This site on a universal stress protein from Haladaptatus poses a problem of mixed chemistry: greasy side chains lie among acidic and basic ones, across strands, helices and loops. A nanobody binding here has to cover the former while accommodating the latter. All structures and binding outcomes below are predicted by computation, and none has been measured.

The target sequence: MQLLVPVDGSKPSMDAVQYATELVHCYDARLEVVHFRGEKSDIGKEVLTKAREILDKENVDADLRVEINPELDFRPGNRIGNLIIQLVEENEYDHVIMGHHGKGAVDNAIIGSATRRVSRAGTVPVTIIP

The starting nanobody: QVQLQESGGGLVQAGGSLRLSCAASGTLIRLYIAGWYRQAPGKERELVASILPNGRAFYADSVKGRFTISRDNAKNTVYLQMNSLKPEDTAVYYCAVIRPIISLDDGETEYWGQGTQVTVSS

The predicted pose of the binder on its target:
Amino acid sequence: MQLLVPVDGSKPSMDAVQYATELVHCYDARLEVVHFRGEKSDIGKEVLTKAREILDKENVDADLRVEINPELDFRPGNRIGNLIIQLVEENEYDHVIMGHHGKGAVDNAIIGSATRRVSRAGTVPVTIIP
Amino acid sequence: QVQLQESGGGLVQAGGSLRLSCAASGTLIRLYIAGWYRQAPGKERELVASILPNGRAFYADSVKGRFTISRDNAKNTVYLQMNSLKPEDTAVYYCAVIRPIISLDDGETEYWGQGTQVTVSS
Repeated sequence: MQLLVPVDGSKPSMDAVQYATELVHCYDARLEVVHFRGEKSDIGKEVLTKAREILDKENVDADLRVEINPELDFRPGNRIGNLIIQLVEENEYDHVIMGHHGKGAVDNAIIGSATRRVSRAGTVPVTIIP
Repeated sequence: QVQLQESGGGLVQAGGSLRLSCAASGTLIRLYIAGWYRQAPGKERELVASILPNGRAFYADSVKGRFTISRDNAKNTVYLQMNSLKPEDTAVYYCAVIRPIISLDDGETEYWGQGTQVTVSS
């Protein structure tokens, strides 16, 4: 069972990491945490460090990575959902766990564009963490 | 040890052309996302153009149609062809390469050249 958790350092994305650790405890599961950026990786390592702290506290082993894609320099929110769908298609993840919004959300009651895009694709089960 | 050496900058009149070169050593440039960035005095550094390992290129709106990024894998070199230059293009131009996938345990993940001055006179 392979779980994917996209993160951007926001509280909902970190709550998604926390929730995924509960699933790992219940199943024989492999967890991957991914962060997307258009350029420069140093800030991306800081986001992954936050996720690592949660994983270490919960005694969960996971792969953590930053993927760089310059397309995100045009409209980051519009492209992140497509990148997640592409990863799912290429790597056969069984489940995606996402926060209901990311950084820069104006209204917490509105599902973020990446989360909405992935949910509507219908290619993989998605859990949305409020 | 990865090193990037820019060349081809200089003084040119508005409407003119320059070709910037970025020669890489210590690695294969085709394995990276390669890009050209520029910084004018008092401004933040900005992405001008980038090229992926698969050859796709992306451009800032301000240079689309005037600039072309390309890569010569045999020479391990990335180019920026700059046409129809404007005084607003005056800046220090930097070549950079960035690994497309980075983990927490990776060492140096990006490399930068020292920069080359481009000055466009009216």

Numbering runs sequentially along each chain, with no antibody scheme, and every substitution is in the binder. At the start, the binder's CDR3 forms backbone hydrogen bonds from P100 to target I68 and from I102 to target V66. Binder I33, S50 and L52 rest against target P70, F58 lies on target E71 and F74, and R56 forms a salt bridge with target E71.

What happens with L52->A, R56->M and L104->E? Predicted binding is stronger, and this becomes the best design so far. In CDR3, L104 lies against target K45, L48 and R52, whereas E104 forms a salt bridge with R52 and touches L64. An acid plausibly suits this basic stretch of helix. The CDR2 substitutions give up contact with target P70 and E71, while binder I33 and L47 pick up target E39. No single substitution can be credited.

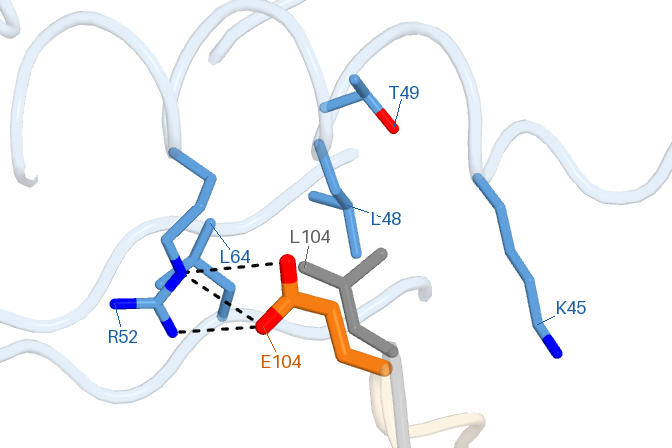
Binder L104->E, with the old side chain gray, the new one orange, and target K45, L48, T49, R52 and L64 blue. Dashes in these pictures mark polar contacts in a single prediction; the description keeps to bonds found in a majority of the models.

How does the design respond to M56->R and S103->R? Binding is again predicted to strengthen, and both substitutions carry forward. M56 has no lasting contact, while arginine restores the salt bridge to target E71. In CDR3, S103 only grazes the target, but R103 reaches target D63 and lies along R65. The added charge pairs seem to outweigh any repulsion from R65.

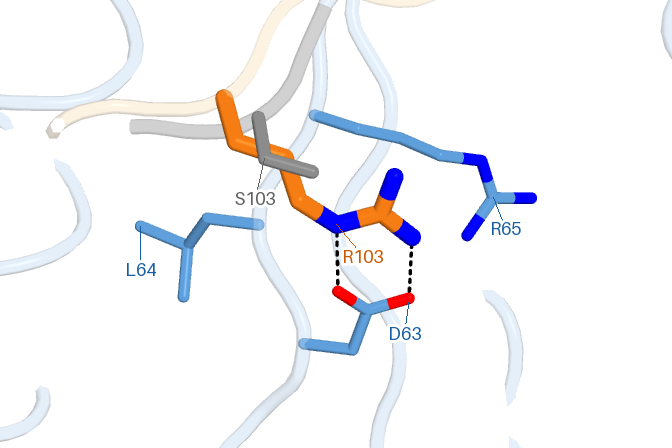
Binder S103->R beside target D63, L64 and R65.

What about F58->Y, Y59->L, I102->A and R103->E? Predicted binding is far weaker, so the set is discarded. No reliable pose emerges, leaving only the old contacts as clues. Alanine would remove most of I102's packing on target I43 and I68, and glutamate would put an acid beside target D63. The CDR2 substitutions near target F74 may also contribute.

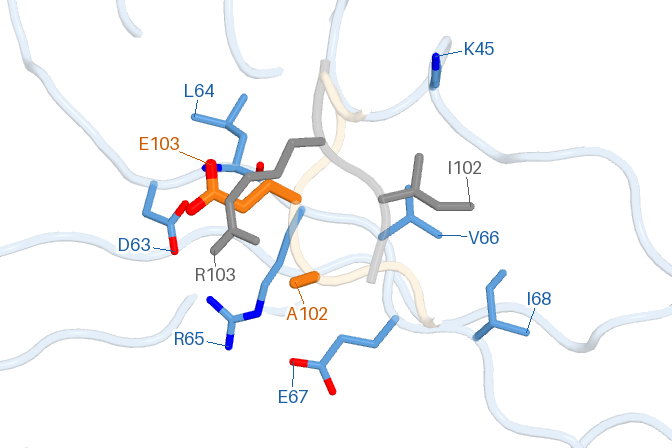
Binder I102->A and R103->E laid onto the earlier pose, near target D63, R65, V66 and I68.

Where do G35->L, R56->H and I102->L lead? They give much weaker predicted binding and are dropped. In CDR1, L35 reaches target P70. L102 keeps the backbone bond to target V66 and the packing on I68, trading I43 for K40. H56 loses the salt bridge to target E71, but an earlier design improves without that bridge, so its loss may not be the whole explanation.

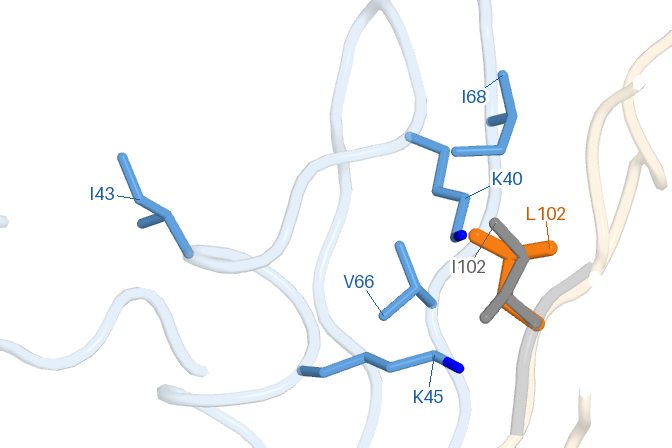
Binder I102->L among target K40, I43, K45, V66 and I68.

What comes of Y59->W with I102->D? Modelled binding weakens sharply, with no dependable pose, and neither is kept. Aspartate would place a charge where I102 meets the hydrocarbon of target I43 and I68, which is probably costly. Y59 only brushes target F74, but its bulkier replacement cannot be ruled out as a cause.

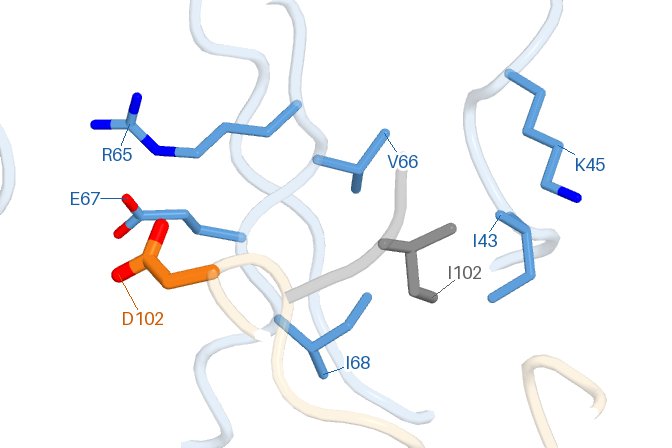
Binder I102->D laid onto the earlier pose, near target I43, V66 and I68.

How do I33->V, F58->Y and Y59->L fare? The prediction is far weaker binding, and the best design so far stands. These look like mild changes, yet the complex has no convincing pose. Valine shortens a CDR1 side chain that touches target E39, I68 and P70, and tyrosine adds a hydroxyl to the ring lying on target P70, E71 and F74. Their effects cannot be separated from that of L59.

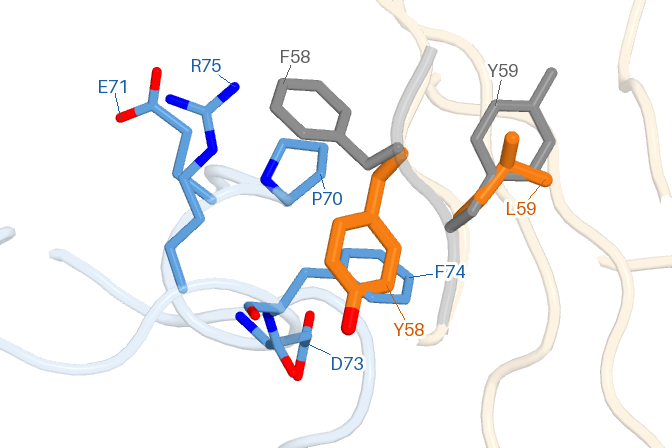
Binder F58->Y and Y59->L laid onto the earlier pose, near target P70, E71 and F74.

What is the effect of G35->E, F58->W and D106->N? Computed binding becomes much weaker, without a trustworthy pose, and all are set aside. E35 would bring a negative charge close to target E39, and tryptophan may be too large for the space F58 fills. D106 bonds to target K45 through its backbone, which asparagine could in principle do too.

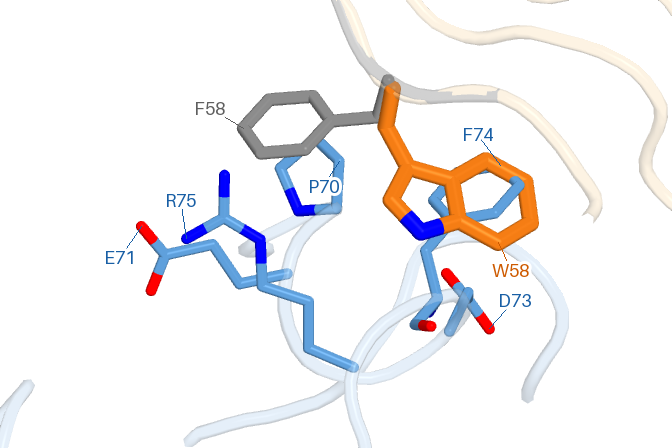
Binder F58->W laid onto the earlier pose, near target P70, E71, D73 and F74.

What do P53->I, I98->V, R103->Y and E104->L do together? They weaken predicted binding and are not retained. Y103 still lies on target R65 but loses the salt bridge to D63. L104 gives up the salt bridge to target R52, though it packs there and gains a backbone bond to L64. V98 keeps target I68 but loses E39 and I43, and position 53 stays out of contact. The lost charge pairs are a likely cause.

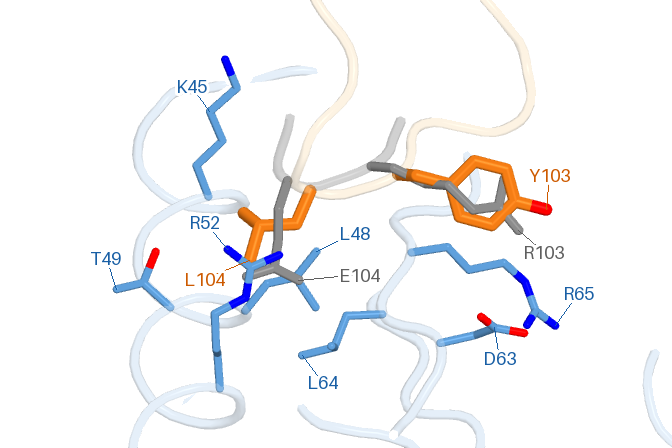
Binder E104->L and R103->Y near target L48, R52, D63, L64 and R65.

And F58->I, Y59->L and D106->Y? Binding is predicted to be far weaker, so nothing carries forward. I58 touches the same target residues as phenylalanine, and position 59 still skims target F74. Y106 loses the backbone bond to target K45, and binder R56 now sits near the like charge of target R79. These modest shifts do not clearly explain so large a drop.

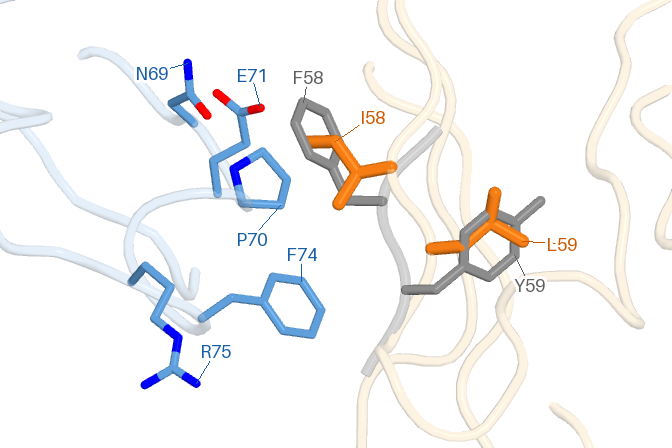
Binder F58->I and Y59->L beside target P70, E71 and F74.

What follows from I33->G and I101->W? A much weaker predicted interaction results, with no settled pose, and the pair is rejected. Glycine removes the side chain that covers target I68 and P70, and may loosen CDR1. In CDR3, tryptophan puts a large ring where I101 rests on target R65. Either could be responsible.

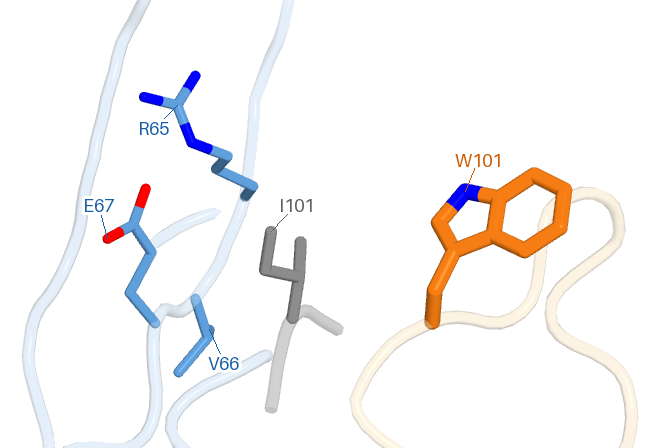
Binder I101->W laid onto the earlier pose, beside target R65, V66 and E67.

How do L31->N, G35->K, A57->G and G107->I play out? Predicted binding is stronger, making this the best design so far. G35 scarcely reaches target E39, but K35 forms a salt bridge with target D73 and a hydrogen bond to the backbone of G38. Binder S50 also gains a hydrogen bond to target D73, and T109 gains one to target K40. The other substituted residues make no lasting contact. Lysine between these acidic loops is thus the likeliest source of the gain, though it is not tested alone.

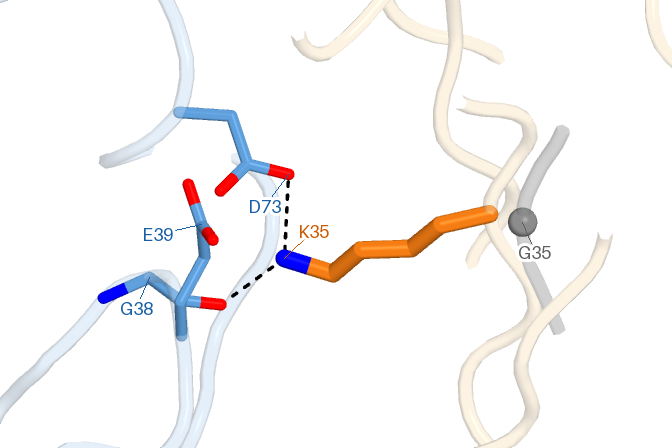
Binder G35->K with target G38, E39 and D73.

What happens on making K35->G, Y59->H and P100->I? Far weaker binding is predicted, no pose is reliable, and the substitutions are abandoned. Glycine removes the links to target G38 and D73, but earlier designs hold a pose with G35. That points toward the other changes: proline may shape CDR3 for its backbone bond to target I68, and Y59 may matter more than its faint contact suggests.

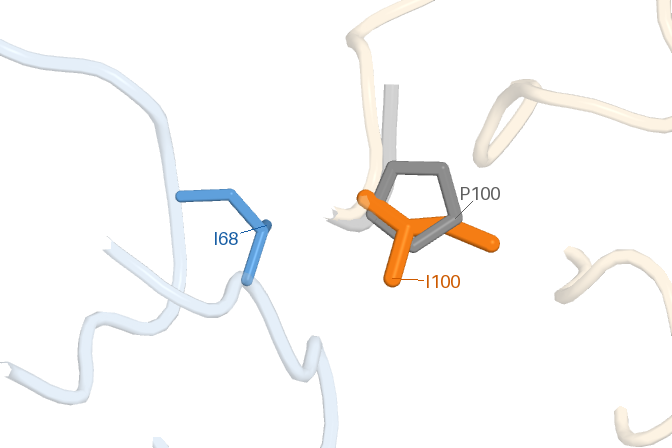
Binder P100->I next to target I68.

Where do I33->S, Y59->L and T109->R leave the design? Predicted binding drops steeply, with no credible pose, and the best design so far is unchanged. Serine is small and polar where I33 covers target I68 and P70. In CDR3, arginine would replace T109's hydrogen bond to target K40 with a like charge. L59 again confounds the reading.

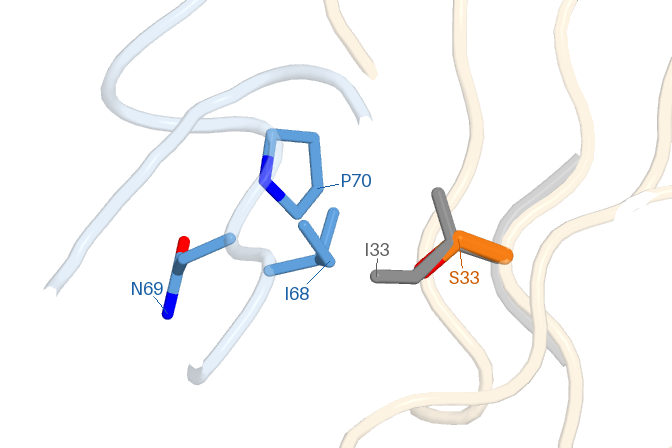
Binder I33->S laid onto the earlier pose, near target I68, N69 and P70.

What about the pair S50->F and P100->H? Modelled binding is much weaker, and neither stays. H100 keeps the backbone bond to target I68 and adds another hydrogen bond there. F50 packs on target P70 and F74 but loses serine's bond to D73. Binder K35 switches from target G38 and D73 to E39, near which binder E110 now sits. The new packing apparently fails to repay the disrupted polar network.

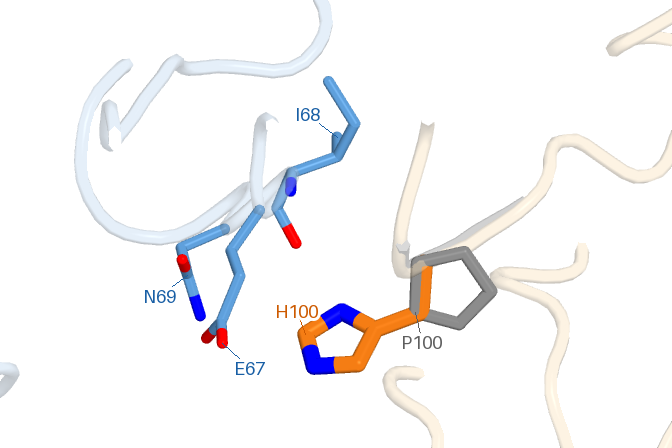
Binder P100->H beside target E67, I68 and N69.

What is the result of S50->P, F58->Y, P100->K and R103->S? Predicted binding comes out weaker, and these are not adopted. P50 exchanges the hydrogen bond to target D73 for packing on P70 and F74. S103 loses the salt bridge to target D63, and binder Y37 loses its hydrogen bond to target E39. Y58 keeps the ring's contacts, and K100 keeps the backbone bond to target I68. The missing polar contacts plausibly account for the decline.

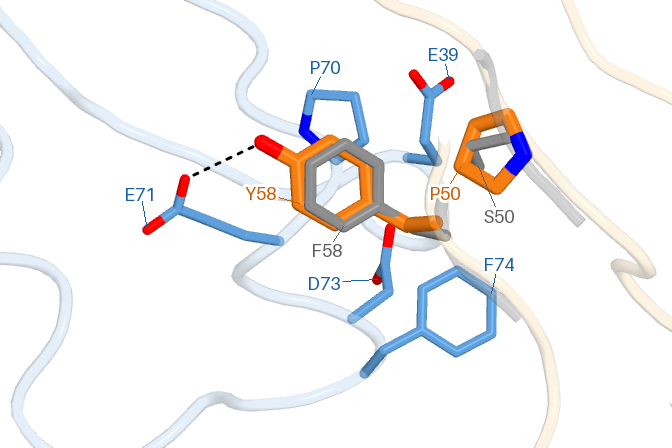
Binder F58->Y and S50->P near target E39, P70, E71, D73 and F74.

The best design overall carries L31->N, G35->K, L52->A, A57->G, S103->R, L104->E and G107->I, with R56 restored. Its predicted binding is far stronger than the start's, and its interface is modelled with confidence.

Its sequence: QVQLQESGGGLVQAGGSLRLSCAASGTLIRNYIAKWYRQAPGKERELVASIAPNGRGFYADSVKGRFTISRDNAKNTVYLQMNSLKPEDTAVYYCAVIRPIIREDDIETEYWGQGTQVTVSS

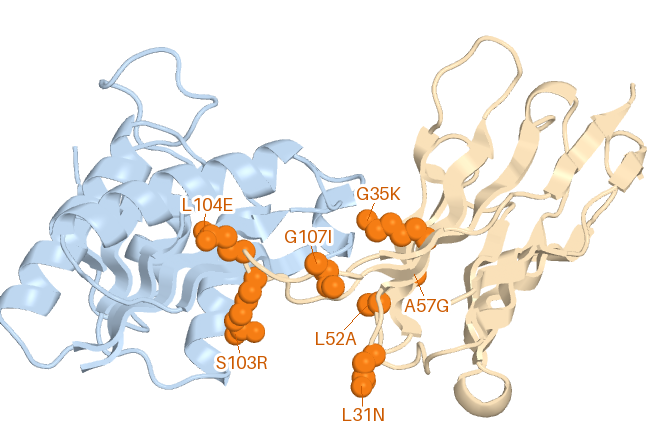
The whole final complex, with the target pale blue, the binder pale orange, and side chains that differ from the start as orange spheres.

For this target, the predictions favor a hydrophobic core ringed by matched charges. Binder P100 and I102 hold CDR3 against the backbone of target I68 and V66, while I33, I98 and I102 cover target I68 and F58 covers target P70 and F74. Around them, the favored pairings are binder K35 and a small hydrogen-bonding S50 with target D73, R56 with target E71, R103 with target D63, and E104 with target R52.

The predictions disfavor shrinking I33, shrinking or charging I102, placing acids beside target E39 or D63, and trading these polar contacts for extra packing. Every design that alters F58, Y59 or P100 also has weaker predicted binding, so they are best kept. Because substitutions always come in groups, each of these preferences remains an inference.